# Shaping a minibinder against a DUF1684 protein

The target is a DUF1684 domain-containing protein from Chloroflexota.

Target sequence: MSEIGDFRKSKDQYFGGDPDSPLTPDQRKGFKGLKYFVENADLQFVLSVEEFPDESKDLIQIATSSGDTAPHIRWGQLKFVVDGMPVALTVYRGEGGGDYFLPFMDATTGDDSYSDGRYLDLPLSSDGRLVVDFNYAYNPYCAYNPNWSCPIPPSENRLTVAINAGEMKFPGAGGH

The starting design is a 75-residue, three-helix minibinder: MPGLSPEDLARYRAYQLLLRLALMPYRAKHPGLRSGAERRRLIEQVDREFERAWEQGRVSPEDLMEAARRVVRAL

Computed backbone of the complex, before any changes:
């Protein structure tokens, strides 16, 4: 079992069996696993962030699915290549040296993947760069249960290429 | 990973799995983007639970999911 396979197995067990799961009780009862793109080695990167100058690191309000906003620091850009196309995504960060957050949409959004976009957590590698592995891309919890309030990816983070990796639509999600 | 022994690579992979697993219950309990203070507290708990799990040889995916729950319970 690959590293992503171990993670996905544990995630399915958590989603299906844990009382703190983001799924409703009825969804857990019928749960047979999340749907994923086939693991895609071409969508795994280790990248340095091109950090914006301090005066350009605005604390912005990102709109959420509940109609309010959530504060984020617009931190910098990740630049990479998908199917021969250079692309960029803006990385956001929590205040005071918080976590990196990568909300995005791509050409699969609303088709094979969740209509309000997906997220990626960006852990540090041993050399201080960010691990950007789209096979770990995940649905906002709003994809499962609309009672969650979830940031909507800003328009600057809508890619025209397909990110064929990570979590696909969850079939039990109404209207989202 | 260039330069890592098999044991060092296994340790790195197990640590990364624990971290990723902990984010699921963490996110359910503490929605929103983590501040630096929140990130530091999370990492301290992950480090503590990982060291215990590693020294006890309890690093199966199931063991690490239980460790992830303990990380979040402490927060």
């Amino acid at each position: 079992m690959s590293e992503i396979g171990d993670f996905r197995k544990s995630k399915d067990q958590y989603f299906g069996g844990d009382p703190d799961s983001p799924l409703t009780p009825d969804q857990r009862k019928g749960f047979k696993g999340l749907k994923y793109f086939v693991e895609n080695a071409d969508l795994q990167f280790v990248l340095s962030v091109e950090e914006f100058p301090d005066e350009s690191k605005d604390l912005i309000q990102i709109a959420t699915s509940s109609g309010d906003t959530a504060p984020h620091i617009r931190w910098g850009q990740l630049k990479f290549v998908v199917d021969g196309m250079p692309v960029a995504l803006t990385v956001y960060r929590g205040e005071g040296g918080g976590d990196y957050f990568l909300p995005f949409m791509d050409a699969t959004t609303g088709d094979d993947s969740y209509s309000d976009g997906r997220y990626l957590d960006l852990p540090l590698s041993s050399d201080g760069r960010l691990v950007v592995d789209f096979n770990y891309a995940y649905n906002p919890y709003c994809a499962y249960n609309p009672n969650w309030s979830c940031p909507i990816p800003p328009s600057e983070n809508r890619l025209t290429v397909a990110i064929n990796a990570g979590e696909m639509k969850f079939p039990g999600a109404g209207g989202h | 990973m260039p330069g890592l022994s098999p044991e060092d690579l296994a340790r790195y992979r197990a640590y990364q799995l624990l971290l990723r697993l902990a984010l699921m219950p963490y996110r359910a309990k503490h929605p929103g983007l983590r501040s630096g203070a929140e990130r530091r507290r999370l990492i301290e708990q992950v480090d503590r639970e990982f060291e215990r799990a590693w020294e006890q040889g309890r690093v199966s995916p199931e063991d690490l999911m239980e460790a992830a729950r303990r990380v979040v319970r402490a927060l």

The target's site combines aromatic residues, including Phe7, Tyr14, Tyr138 and Tyr141, with acidic ones such as Glu3, Asp20, Asp99 and Asp121. Every structure and change in binding here is computed, and none is confirmed by measurement. Mutations are always in the binder, and each design is compared with the reference, the best design so far.

## Met24Ile

Met24, in the first helix, lies against target Lys11 and Tyr14, with a backbone hydrogen bond to Tyr141. Does isoleucine improve or worsen predicted binding?

It improves it, and this design becomes the reference. Ile24 keeps those contacts and adds target Phe7 and Phe15, so its branched side chain may fit this aromatic patch more snugly.

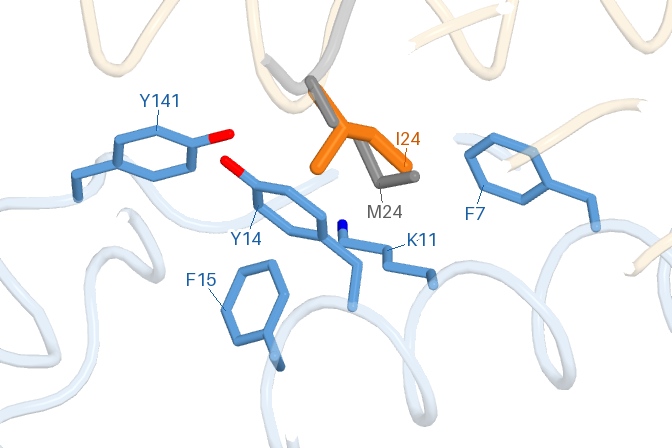
Met24Ile, with the old side chain gray, the new one orange, and target Phe7, Lys11, Tyr14, Phe15 and Tyr141 blue. These views use one predicted model apiece and draw its polar contacts as dashes; the discussion ignores those that don't recur across predictions.

## Arg27Trp

Arg27, in the first helix, forms a salt bridge with target Asp121, hydrogen-bonds to Tyr138 and rests against Tyr138 and Tyr141. Does tryptophan give the target a stronger partner?

No, a weaker one is predicted. Trp27 keeps the hydrogen bond and the Tyr141 contact, but a neutral ring cannot form the salt bridge, which probably explains the loss.

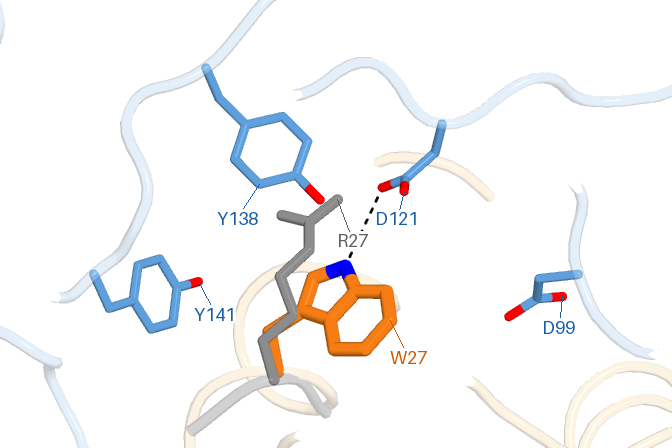
Arg27Trp beside target Asp99, Asp121, Tyr138 and Tyr141.

## Pro25Val

Pro25 sits within the first helix, touching target Tyr14. Would you expect valine to loosen the binder's hold?

No, the modelled hold tightens, and Val25 joins the reference. It still touches Tyr14, as binder Ala28 now does, while binder Gln16 gains a hydrogen bond to the backbone of target Leu124. Ile24 loses target Phe15. Valine restores the backbone NH that proline lacks, perhaps letting the helix settle better.

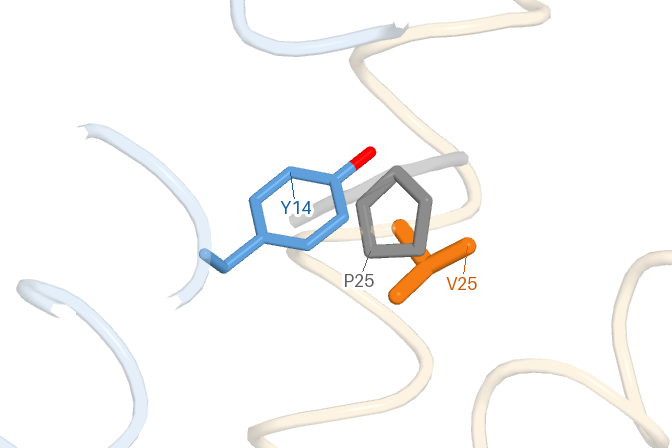
Pro25Val beside target Tyr14.

## Leu33Pro

Leu33, in the loop after the first helix, nestles among target His72, Arg93, Gly94 and Phe101. Does proline help or harm binding?

It greatly harms predicted binding. Pro33 keeps His72 and Phe101 but trades Arg93 and Gly94 for Asp99, and binder Gln16, Arg20 and Leu23 lose contacts. In this loop sequence, proline's rigidity may disturb how the neighbouring helix sits.

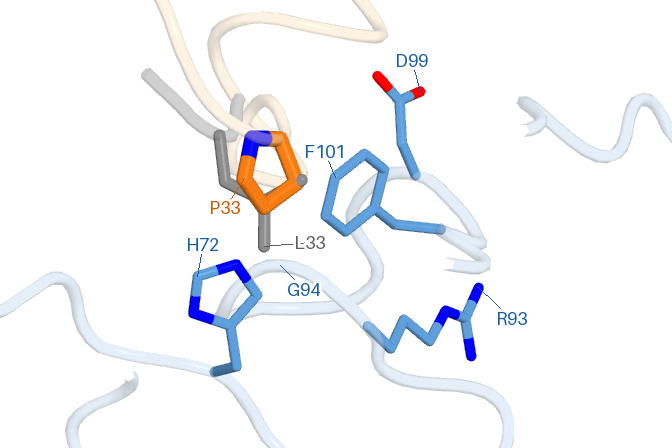
Leu33Pro among target His72, Arg93, Gly94, Asp99 and Phe101.

## Val25Phe/Leu33Ala/Arg40Ala

Val25 touches target Tyr14, Leu33 occupies the patch around target Phe101, and Arg40, in the second helix, grazes target Gly96. Do these mutations make a stronger partner than the reference?

No, the computed partner is weaker. Phe25 still meets Tyr14, but binder Ile24 no longer does. Ala33 loses target Gly94 and gains a backbone hydrogen bond to His72, while Ala40 has no lasting contact. Crowding by phenylalanine or thinner loop packing could be responsible.

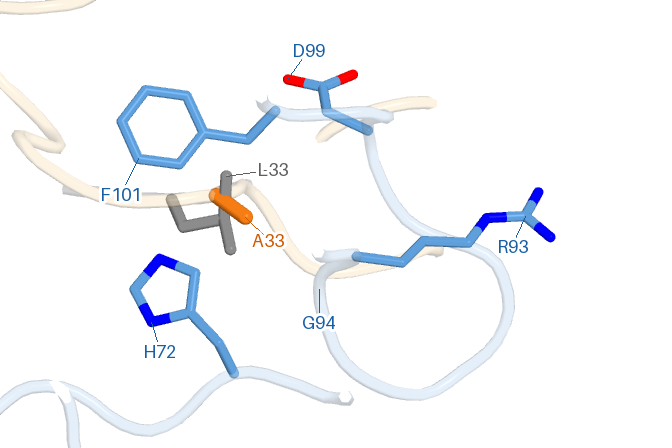
Leu33Ala among target His72, Arg93, Gly94, Asp99 and Phe101.

## Arg13Glu/Lys29Gln/Gly36Asn

In the first helix, Arg13 and Lys29 form salt bridges with target Glu3 and Asp20, respectively. Gly36, in the second, shares a backbone hydrogen bond with target Glu95. Would you expect these mutations to loosen the hold?

Yes, it is predicted to loosen. Glu13 puts negative charge beside Glu3, Gln29 only brushes Asp20, and Asn36 exchanges the hydrogen bond for contact with target Gly94. Lost charge pairing is a plausible cause, though no mutation is tested alone.

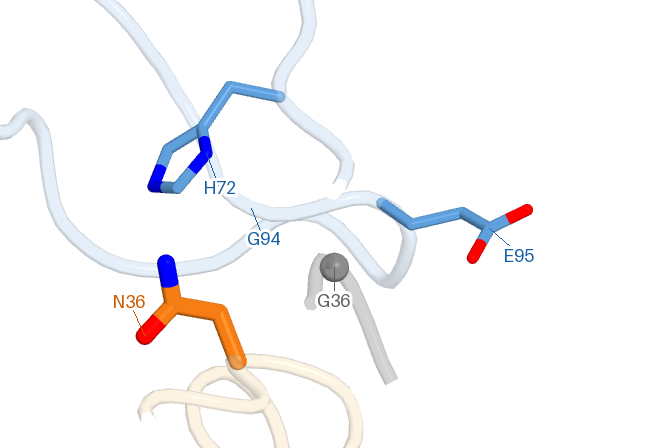
Gly36Asn near target His72, Gly94 and Glu95, with the old binder laid onto the new pose.

## Arg20Trp/Ile24Val/Pro61Glu

Arg20, in the first helix, lies against target Phe7, Pro123 and Tyr136. Ile24 sits among target Phe7, Lys11 and Tyr14, and Pro61, in the third helix, touches target Asp6. Does this combination improve or worsen binding?

Predicted binding is far worse, and the binder shifts. Trp20 takes over the patch Ile24 occupied, Val24 moves to target Pro22, and Glu61 hydrogen-bonds to target Ser10. The bulky tryptophan may drive the rearrangement, but the effects cannot be separated.

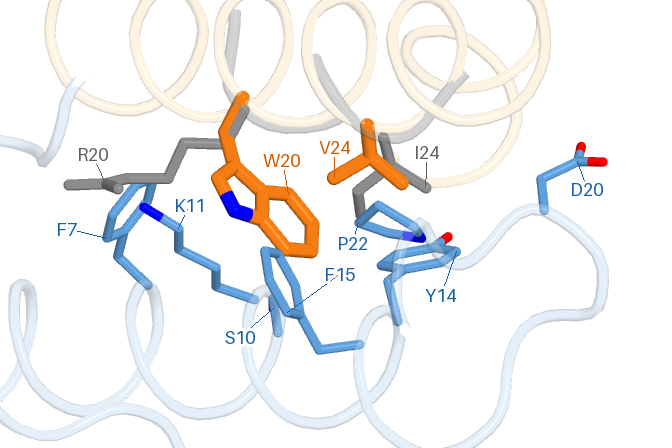
Arg20Trp/Ile24Val near target Phe7, Lys11, Tyr14, Phe15 and Pro22, with the old binder laid onto the new pose.

## Lys29Asp

Lys29 pairs with target Asp20. Does aspartate here give the target a stronger partner?

No, a weaker one is predicted. Asp29 sits close to Asp20, probably turning attraction into repulsion. Binder Ala28 and Met65 also lose touch with target Tyr14 and Ser10, respectively.

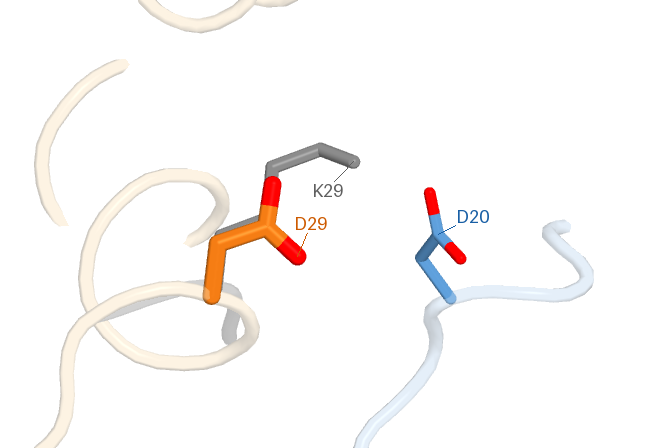
Lys29Asp beside target Asp20.

## Glu62Asn

Glu62, in the third helix, only skims target Lys9. Would you expect asparagine to loosen the hold?

No, the modelled hold is about the same, and the reference stays. Asn62 brushes target Gln13 instead, suggesting that this position is peripheral.

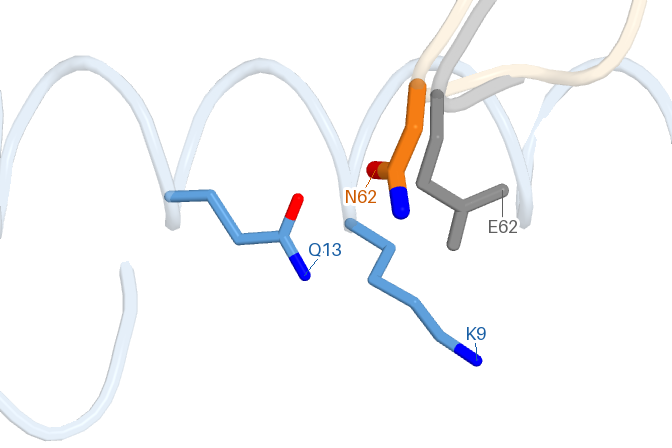
Glu62Asn near target Lys9 and Gln13.

## Arg20His

Arg20 reaches across target Phe7, Pro123 and Tyr136. Does histidine improve or worsen binding?

It worsens predicted binding sharply. His20 touches target Phe7 and Tyr138, the binder shifts, and its Arg13 salt bridge and Gln16 hydrogen bond disappear. Both rings tried here accompany a displaced binder, suggesting that arginine's long, flexible side chain helps seat the helix.

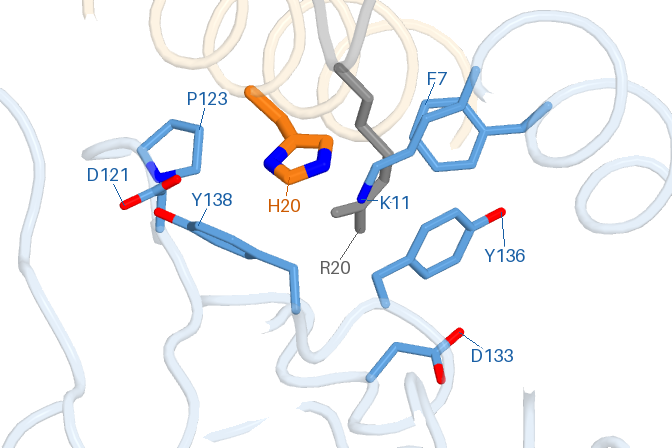
Arg20His near target Phe7, Pro123, Tyr136 and Tyr138.

## Arg40Ser

Arg40 makes only glancing contact with target Gly96. Does serine make a stronger partner?

No, a roughly equivalent one is predicted, so Arg40 stays. Ser40 has no persistent contact, and binder Arg34 and Gly36 lose their backbone hydrogen bonds to target Asp99 and Glu95. Those bonds may therefore contribute little.

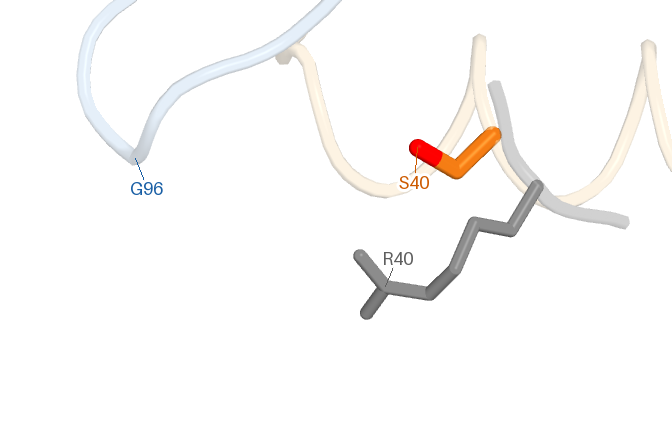
Arg40Ser near target Gly96.

## Leu23Lys/Ile24Met/Leu33Ala

Leu23, in the first helix, leans on target Asp121, Ile24 fills the aromatic patch, and Leu33 meets target His72, Arg93, Gly94 and Phe101. Would you expect these mutations to loosen the hold?

Yes, the computed hold loosens. Lys23 forms no salt bridge with Asp121 and merely grazes target Asp99, while Ala33 retains only Phe101. Met24 keeps isoleucine's contacts, although methionine fared worse earlier. Each mutation may contribute.

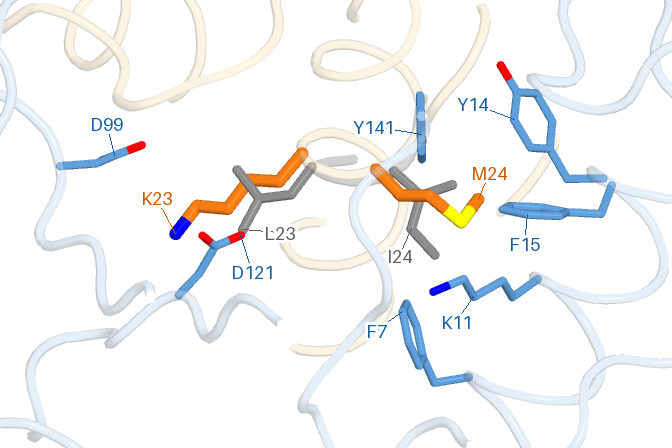
Leu23Lys/Ile24Met near target Phe7, Lys11, Tyr14, Asp99, Asp121 and Tyr141.

## Lys29Asp/Gly36Thr/Arg40Gln

Lys29 pairs with target Asp20, Gly36 bonds to the backbone of target Glu95, and Arg40 skims target Gly96. Does changing them together help or harm binding?

It harms predicted binding. Asp29 again faces a like charge, Thr36 hydrogen-bonds to the Gly96 backbone, and Gln40 has no lasting contact. Lys29Asp is unfavorable alone, so it may be enough to explain the result.

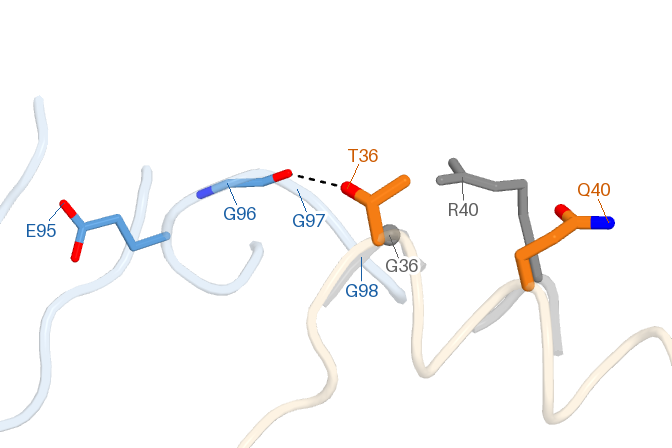
Gly36Thr/Arg40Gln beside target Glu95, Gly96, Gly97 and Gly98.

## Pro31Leu

Pro31, in the binder's loop, rests on target Trp148. Does leucine give the target a stronger partner?

No, the prediction is a weaker one. Leu31 finds no stable contact, and binder Gln16 loses its hydrogen bond. Proline rings often stack well on tryptophan, and this one may also shape the loop.

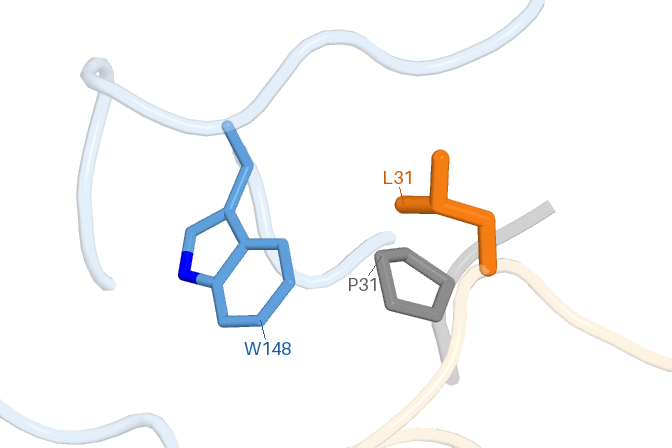
Pro31Leu beside target Trp148.

## Gly32Arg/Leu33Pro/Ala37Glu

Gly32, in the loop, and Ala37, in the second helix, have no lasting target contacts, while Leu33 sits against target His72, Arg93, Gly94 and Phe101. Would you expect these mutations to loosen the hold?

No, the predicted hold tightens, and this design becomes the reference. Pro33 now lies against target Ala70, Ser149 and Pro151. The backbones of binder Arg27 and Pro31 gain hydrogen bonds to target Trp148 and Ser149, respectively, while binder Arg34 lets go of target Asp99.

Arg32 only brushes target Ser149, and Glu37 grazes target Glu95 and Gly96. Since Leu33Pro alone is far worse, one or both accompanying mutations probably let the loop adopt an arrangement that accommodates proline.

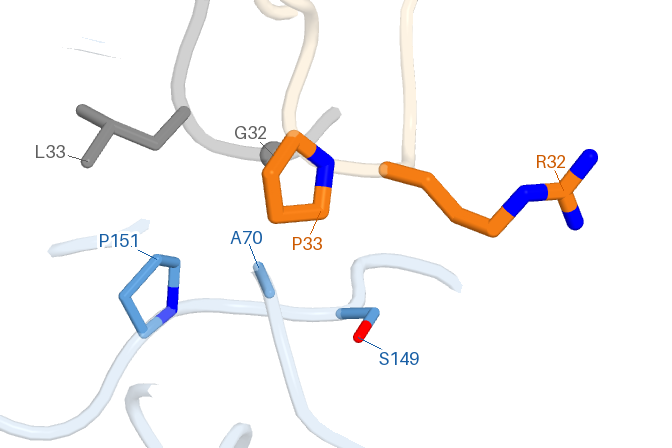
Gly32Arg/Leu33Pro near target Ala70, Ser149 and Pro151, with the old binder laid onto the new pose.

## What this target wants from a binder

The best design overall carries Met24Ile/Pro25Val/Gly32Arg/Leu33Pro/Ala37Glu and is predicted to bind far better than the start.

Its sequence: MPGLSPEDLARYRAYQLLLRLALIVYRAKHPRPRSGEERRRLIEQVDREFERAWEQGRVSPEDLMEAARRVVRAL

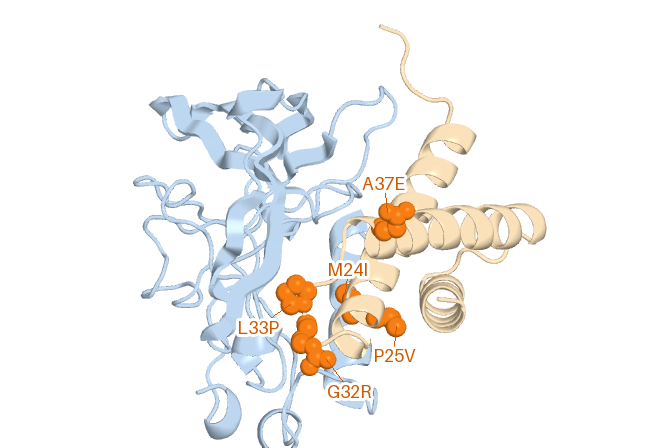
The final complex, with the target pale blue, the binder pale orange, and side chains that differ from the start as orange spheres.

The predictions favor an interface carried mainly by the binder's first helix. Its hydrophobic Leu17, Leu21, Ile24 and Val25 cover the patch around target Phe7 and Tyr14, with isoleucine preferred to methionine at 24 and valine to proline at 25. They also favor a long arginine at binder position 20, and positive charges facing the target's acids: Arg27 at Asp121, Lys29 at Asp20 and, less certainly, Arg13 at Glu3.

In the binder's loop, the predictions favor Pro31 against target Trp148, and Pro33 when accompanied by Arg32 and Glu37. Binder positions 40 and 62 tolerate the small polar residues tried alone. The changes to avoid, on these predictions, are rings at binder position 20, tryptophan at 27, negative charge at 29, leucine at 31, and proline at 33 on its own.